A valine at the centre of a run of five marks this site on the target, a bacterial metallopeptidase family protein. The run forms a strand beside a helix bearing both hydrophobic and charged side chains. The binder is a 79-residue minibinder with one strand and three helices. All structures and binding outcomes here are computed, not measured.

Target sequence: MAEDFEEQIRAALDLVPLDLAKGLENVVVVVEDEDPGDRDIFGSFHGVPLTERSSFGPSPPATITIYQRPLEEAFADPDELRREIRITVLHELAHYFGIDESRLGELGYE

Starting binder, the first running best: SKVLWYLNGELVIFMREARKQIEELIRDLSPEDKEEVRRMRREFERMLRELDLSIEEKKEATRRFLEIIRRVVEELKRQ

Folding the sequences together gives this model.
């Protein structure tokens, strides 16, 4: 399960268009069991989006967290789980890239 | 427990190409042999994430891994 979960995150990252993937700098992807403040969320983004980063000094890493327990609990079917992991990863990356959720369909996670 | 990726665009793109090359190498293998090679790739990438290597060191290790995979595929075809 843990090996499969990580591989599905990697596969989701592969769906990022090459032009956007080039902009991945100082981004950390973390897997946690759950968010202690909200055990039902699937992912979170913390940090400064790419479009708002300062060119005058170092930025702290942007962090995308994917929560494994709520995803696996909500989606017992492996194909549904794979789809929801993909949606979650791409959704959080949209925050990094400064892309509106209405444009996330262009990443193909629907 | 946590799994960390430090994402760098250059390395992400390089690794995509490496995975594509592996899929091309195994295209004509049996489903069982394909899965064995894919398992090897997954283990290699997991080890690569755990090592404190520079981007260039990761690229070089991956090139050497691809050479190993080519030899493995050749051996599987002879069976």
């Amino acid at each position: 399960m843990a090996e499969d979960f990580e591989e599905q995150i990697r596969a989701a990252l592969d769906l990022v268009p090459l032009d956007l993937a080039k902009g991945l700098e100082n981004v950390v992807v973390v897997v946690e069991d759950e968010d202690p403040g909200d055990r039902d969320i699937f992912g979170s983004f913390h940090g400064v989006p790419l479009t708002e980063r300062s060119s005058f000094g170092p930025s702290p890493p942007a962090t995308i967290t994917i929560y494994q327990r709520p995803l696996e609990e909500a989606f017992a079917d492996p194909d549904e789980l794979r789809r929801e992991i993909r949606i979650t990863v791409l959704h959080e990356l949209a925050h990094y890239f400064g892309i509106d959720e209405s444009r996330l369909g262009e990443l193909g996670y629907e | 427990s946590k799994v960390l990726w430090y994402l760098n665009g250059e390395l992400v793109i390089f690794m995509r190409e490496a995975r594509k090359q592996i899929e091309e190498l195994i295209r004509d293998l049996s489903p069982e042999d394909k899965e064995e090679v894919r398992r090897m790739r997954r283990e290699f990438e997991r080890m690569l994430r755990e090592l404190d290597l520079s981007i260039e060191e990761k690229k070089e290790a991956t090139r050497r891994f691809l050479e190993i995979i080519r030899r493995v595929v050749e051996e599987l075809k002879r069976q």

The first mutant is K2L+L7R. Binder Lys2 forms a salt bridge with target Glu32, and Leu7 packs against target Leu13, Leu24, Val27 and Val29. The predicted effect is a large loss of affinity. No reliable pose emerges, plausibly because a charge enters a hydrophobic pocket, although the lost salt bridge may also matter.

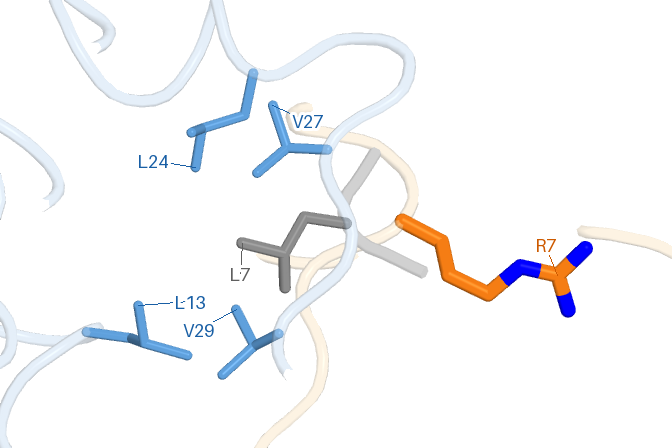
L7R laid onto the earlier pose near target Leu13, Leu24, Val27 and Val29, with the old side chain gray, the new one orange and target residues blue. The close-ups each come from a single predicted structure, whose polar contacts are dashed; only those that persist from model to model count as bonds in the text.

In W5F+R71E, binder Trp5 starts against target Glu6, Ile9 and Val29, while Arg71 has no steady contact. So edited, the binder is predicted to bind more strongly, and it becomes the running best. Phe5 trades target Glu6 for Leu13, suggesting that the smaller ring fits the hydrophobic surface better. Glu71 remains off the interface but could contribute.

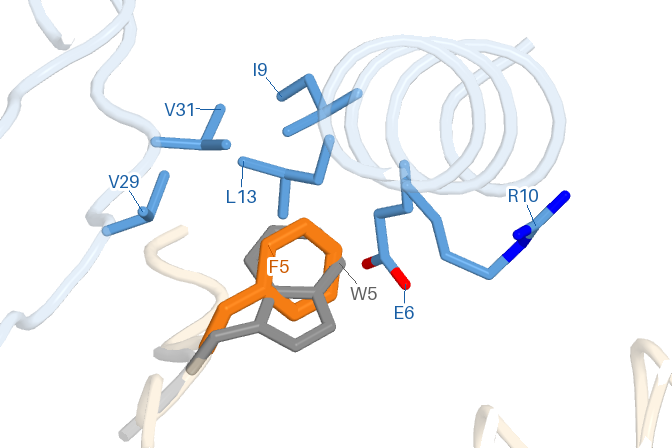
W5F among target Glu6, Ile9, Leu13 and Val29.

K2W+E45D replaces binder Lys2, now only grazing target Val30 and Val31, and Glu45, which grazes target Arg10. On this prediction, binding would be weaker, so neither is kept. Trp2 packs on target Val31 and hydrogen-bonds to its backbone, and Asp45 still grazes Arg10. These contacts do not explain the loss.

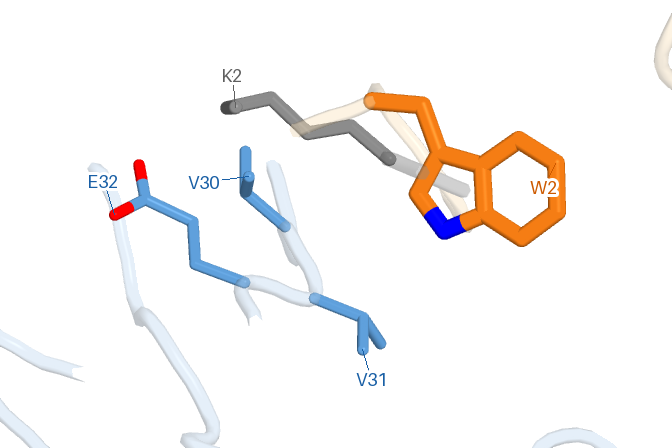
K2W beside target Val30, Val31 and Glu32.

Y6I+G9A+E24G alters binder Tyr6, which packs on target Val28, Gly9, which bonds to the backbone of target Leu24, and Glu24, which has no steady partner. The combination is predicted to favor binding and is carried forward. Ile6 only brushes the target strand, but Ala9 keeps its backbone bond and adds packing on target Lys22. Binder Leu7 gains a backbone bond to target Asn26, and Val12 meets target Leu24. Alanine may steady the first helix, though no substitution is isolated.

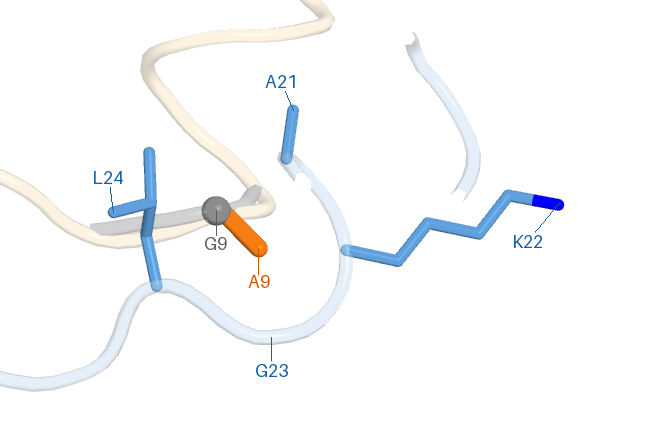
G9A near target Lys22 and Leu24.

F5W+I6Y restores two original residues, where binder Phe5 packs on target Ile9, Arg10, Leu13 and Val29 and Ile6 brushes the strand. Swapping them in gives a weaker predicted binder, which is dropped. Trp5 keeps the same partners and Tyr6 regains target Val28, but binder Leu4 loses target Ile9 and Leu7 loses its bond to Asn26. The larger rings may disturb their neighbors' fit.

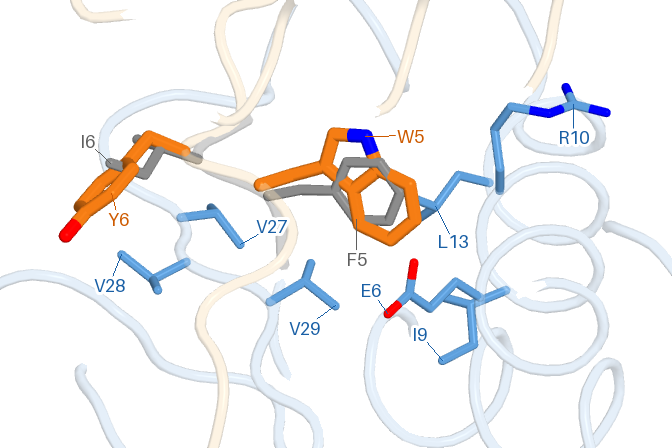
F5W and I6Y with target Ile9, Arg10, Leu13, Val28 and Val29.

L11E+K20Q changes two residues of the binder's first helix, neither in steady contact with the target. Predicted affinity rises, and this mutant becomes the running best. The new residues make no steady contact either, so contacts offer no explanation.

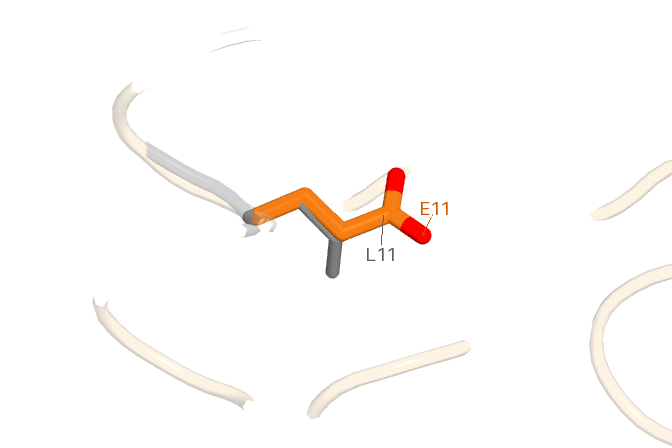
L11E, with no target residue close enough to draw.

L4I+F5V replaces binder Leu4, now packed on target Glu6, Ile9 and Val31, and Phe5, lying on Ile9, Arg10, Leu13 and Val29. Together they sharply lower predicted affinity and are discarded. The pose cannot be assigned with confidence. Valine is probably too short to fill the ring's space, though Ile4 may share responsibility.

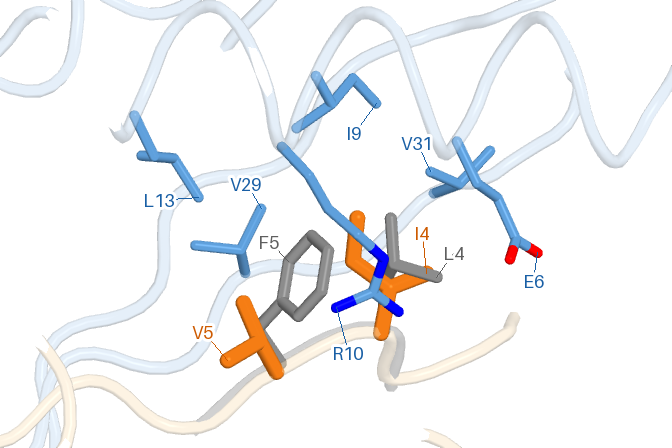
L4I and F5V near target Ile9, Leu13, Val29 and Val31.

L4E+N8V+R41A also alters binder Leu4, along with Asn8, which hydrogen-bonds to the backbone of target Asn26, and Arg41, which pairs with target Glu7. With these changes the binder is expected to bind far less strongly, and they are not retained. Again there is no dependable pose. A carboxylate beside target Glu6 and Ile9 is a likely liability, as is the removal of polar contacts.

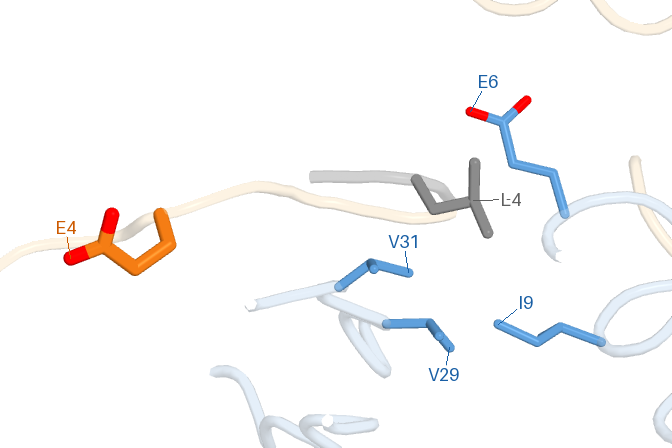
L4E laid onto the earlier pose near target Glu6, Ile9, Val29 and Val31.

I6F+R49Q replaces binder Ile6, at the fringe of the target strand, and Arg49, salt-bridged to target Glu6. The prediction is much weaker binding, so the running best stands. Phe6 packs on target Val28 and binder Glu45 pairs with target Arg10, but Gln49 merely grazes Arg10 and binder Leu4 loses target Ile9. The missing bridge, the ring, or both could be responsible.

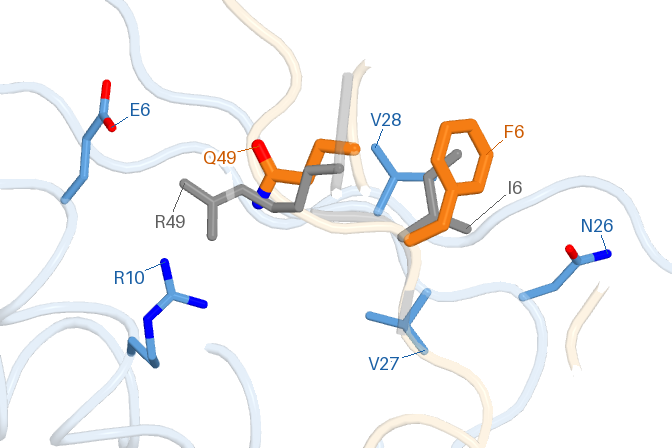
I6F and R49Q with target Glu6, Arg10 and Val28.

In K2R+A9G, binder Lys2 begins with a salt bridge to target Glu6 and a backbone bond to Val31, and Ala9 rests on target Lys22. The pair is computed to be strongly unfavorable and is set aside. Arg2 packs on Val31 but loses the bridge, and Gly9 loses Lys22. Both backbone bonds survive, suggesting that these side chains matter in their own right.

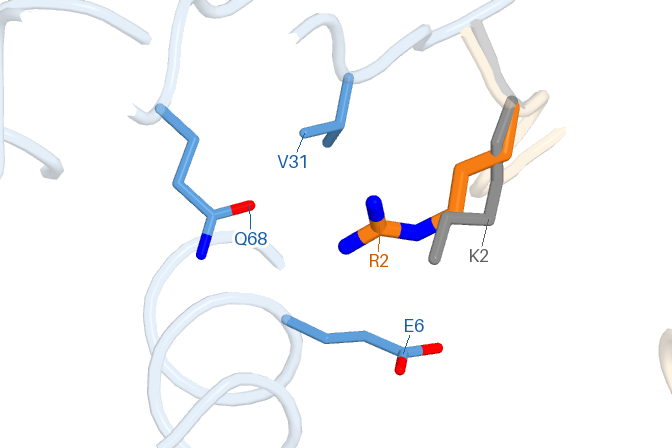
K2R near target Glu6, Val31 and Gln68.

D33H+R42M+M47R lies in the binder's second helix. Of the three, only Arg42 has steady contacts, pairing with target Glu3 and packing on Glu7. Swapping these in yields a stronger predicted binder, the new running best. Met42 keeps the packing without the salt bridge, while His33 and Arg47 stay off the interface. The contacts leave the gain unexplained.

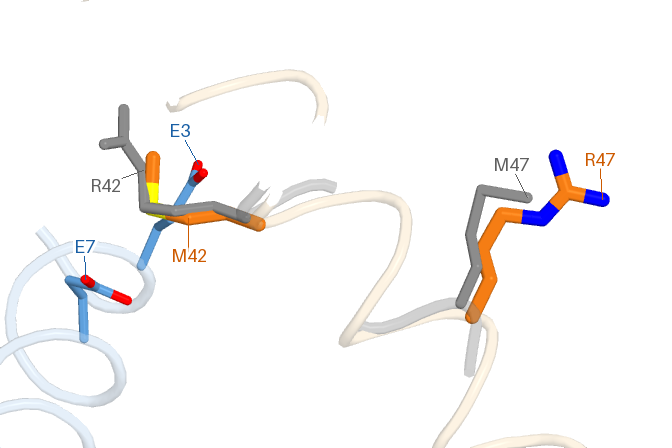
R42M and M47R with target Glu3 and Glu7.

N8W+R16M+R41Q replaces binder Asn8, bonded to target Asn26, Arg41, paired with target Glu7, and Arg16, which pairs with target Asp14 and bonds to the backbone of Leu13, Asp14 and Val16. Predicted affinity falls steeply, and the mutant is dropped. The pose shifts: Trp8 meets target Val28 and Pro61, Met16 meets Leu18, and Gln41 has no steady partner. The new packing apparently cannot replace the polar anchors.

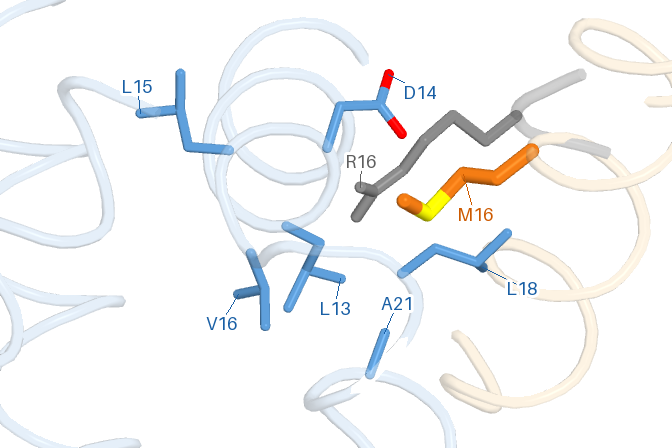
R16M near target Leu13, Asp14, Val16 and Leu18.

S1G+I13R changes binder Ser1, resting on target Glu32, and Ile13, packed on target Leu18 and Lys22. The substitutions greatly lower modelled affinity and are not kept. Gly1 makes only glancing contact, Arg13 has no steady partner, and binder Leu4 loses target Ile9. Arginine probably suits a leucine and a positive lysine poorly.

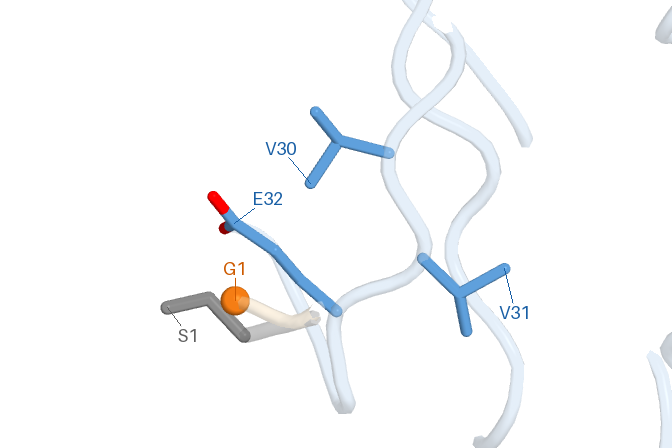
S1G beside target Val30, Val31 and Glu32.

I6P+A9G replaces binder Ile6, which skims the target strand, and Ala9, on target Lys22. This binder is predicted to bind much less strongly and is discarded. Gly9 loses Lys22, and binder Leu4, Phe5 and Leu7 lose contacts with target Ile9, Leu13 and Asn26, respectively. Proline, lacking an amide hydrogen, may distort the strand, while glycine may loosen the helix.

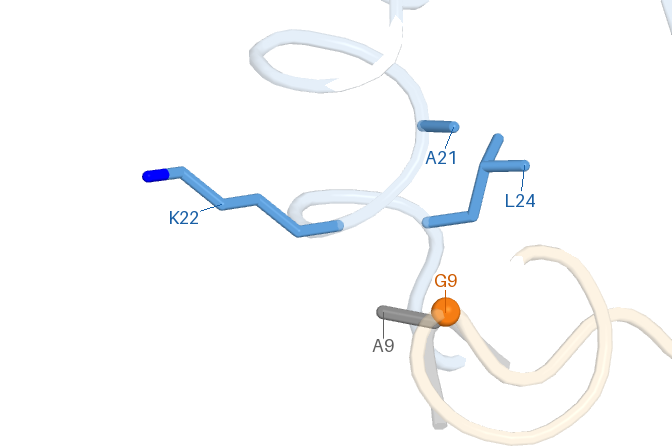
A9G near target Ala21, Lys22 and Leu24.

S1A+K2R+L4Y alters binder Ser1, on target Glu32, Lys2, bound to Glu6 and Val31, and Leu4, packed on Glu6, Ile9 and Val31. On this prediction binding weakens, and the running best remains. Ala1 loses contact, Arg2 pairs with target Glu32, and Tyr4 lies on Val30, leaving binder Val3 to meet target Glu6 and Val31. The strand seems to slip back toward its starting register, perhaps because tyrosine is too bulky.

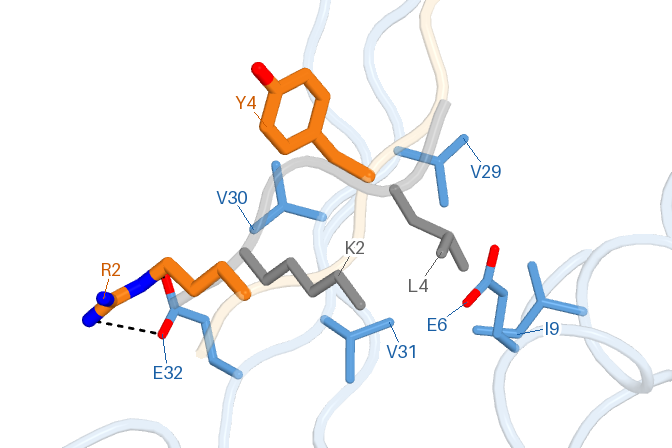
L4Y and K2R near target Glu6, Ile9, Val30, Val31 and Glu32.

R41D+M42I replaces binder Arg41, paired with target Glu7 but close to Arg10, and Met42, packed on Glu7. The pair is predicted to be unfavorable and is not adopted. Ile42 keeps the packing, whereas Asp41 has no steady contact, which points to the lost salt bridge.

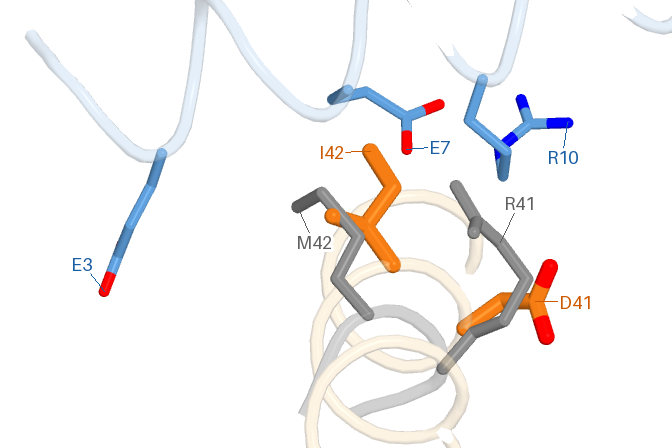
M42I and R41D with target Glu3, Glu7 and Arg10.

F5W+A9G+M42R reverts binder Phe5, on target Ile9, Arg10, Leu13 and Val29, Ala9, on Lys22, and Met42, on Glu7. The result is a far weaker predicted binder, which is dropped. Trp5 keeps its partners, but Gly9 loses Lys22, Arg42 only brushes Glu7, and binder Leu4 loses target Ile9. Every mutant carrying A9G fares much worse, implicating glycine without isolating it.

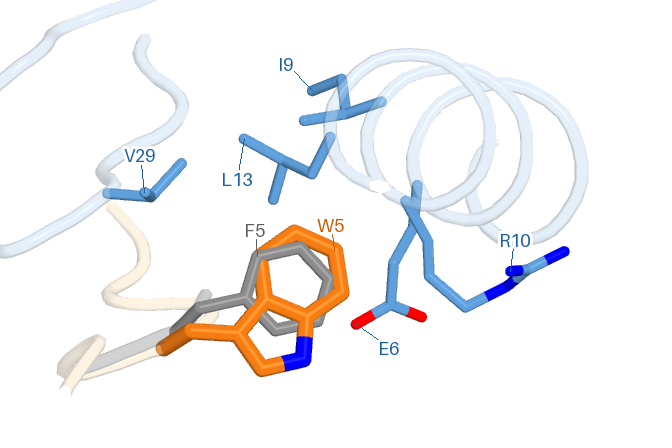
F5W among target Ile9, Arg10, Leu13 and Val29.

L4V+M42R changes binder Leu4, on target Glu6, Ile9 and Val31, and Met42, on target Glu7. Predicted affinity stays about level, and the running best is retained. Val4 keeps the backbone bond to target Val29 and packs on it in place of Ile9, while Arg42 packs on Glu7. Unless the effects cancel, both substitutions are tolerated, which casts suspicion on F5V in the earlier L4I+F5V mutant.

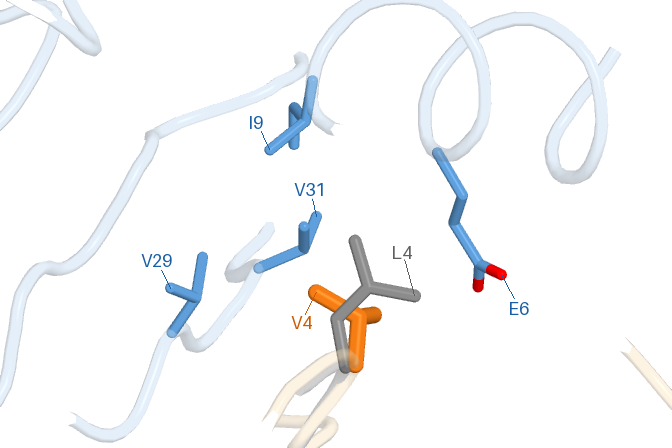
L4V near target Glu6, Ile9, Val29 and Val31.

The best design overall combines W5F+R71E, Y6I+G9A+E24G, L11E+K20Q and D33H+R42M+M47R. It is predicted to bind far more strongly than the start, with a confidently modelled interface.

Final binder: SKVLFILNAEEVIFMREARQQIEGLIRDLSPEHKEEVRRMRMEFERRLRELDLSIEEKKEATRRFLEIIREVVEELKRQ

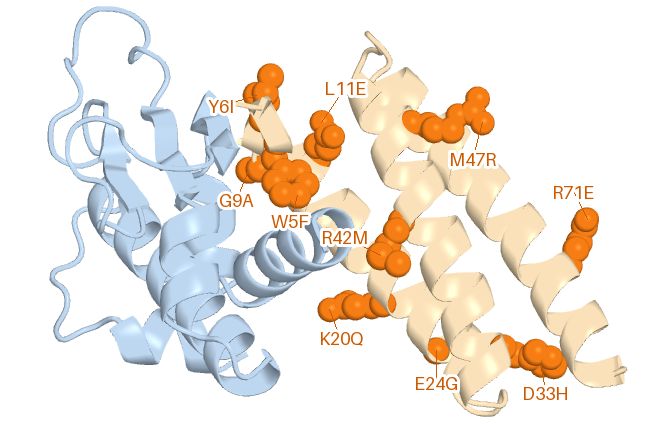
The final complex, target pale blue and binder pale orange, with side chains that differ from the start as orange spheres.

Because the substitutions come in groups, preferences at single positions remain inferences. The predictions favor a binder strand paired with the target's valine strand, with leucine or valine at binder position 4, phenylalanine at 5 and leucine at 7 covering the surface around target Ile9, Leu13, Leu24 and Val29. They also favor isoleucine at binder position 6, and Ala9 and Ile13 against target Lys22 and Leu18. Around this core, they favor keeping binder Lys2, Arg16 and Arg41 opposite target Glu6, Asp14 and Glu7, and Asn8 at the backbone of target Asn26. They argue against charges at binder positions 4, 7 and 13, tyrosine at 4, tryptophan or valine at 5, aromatics or proline at 6, and glycine at 9.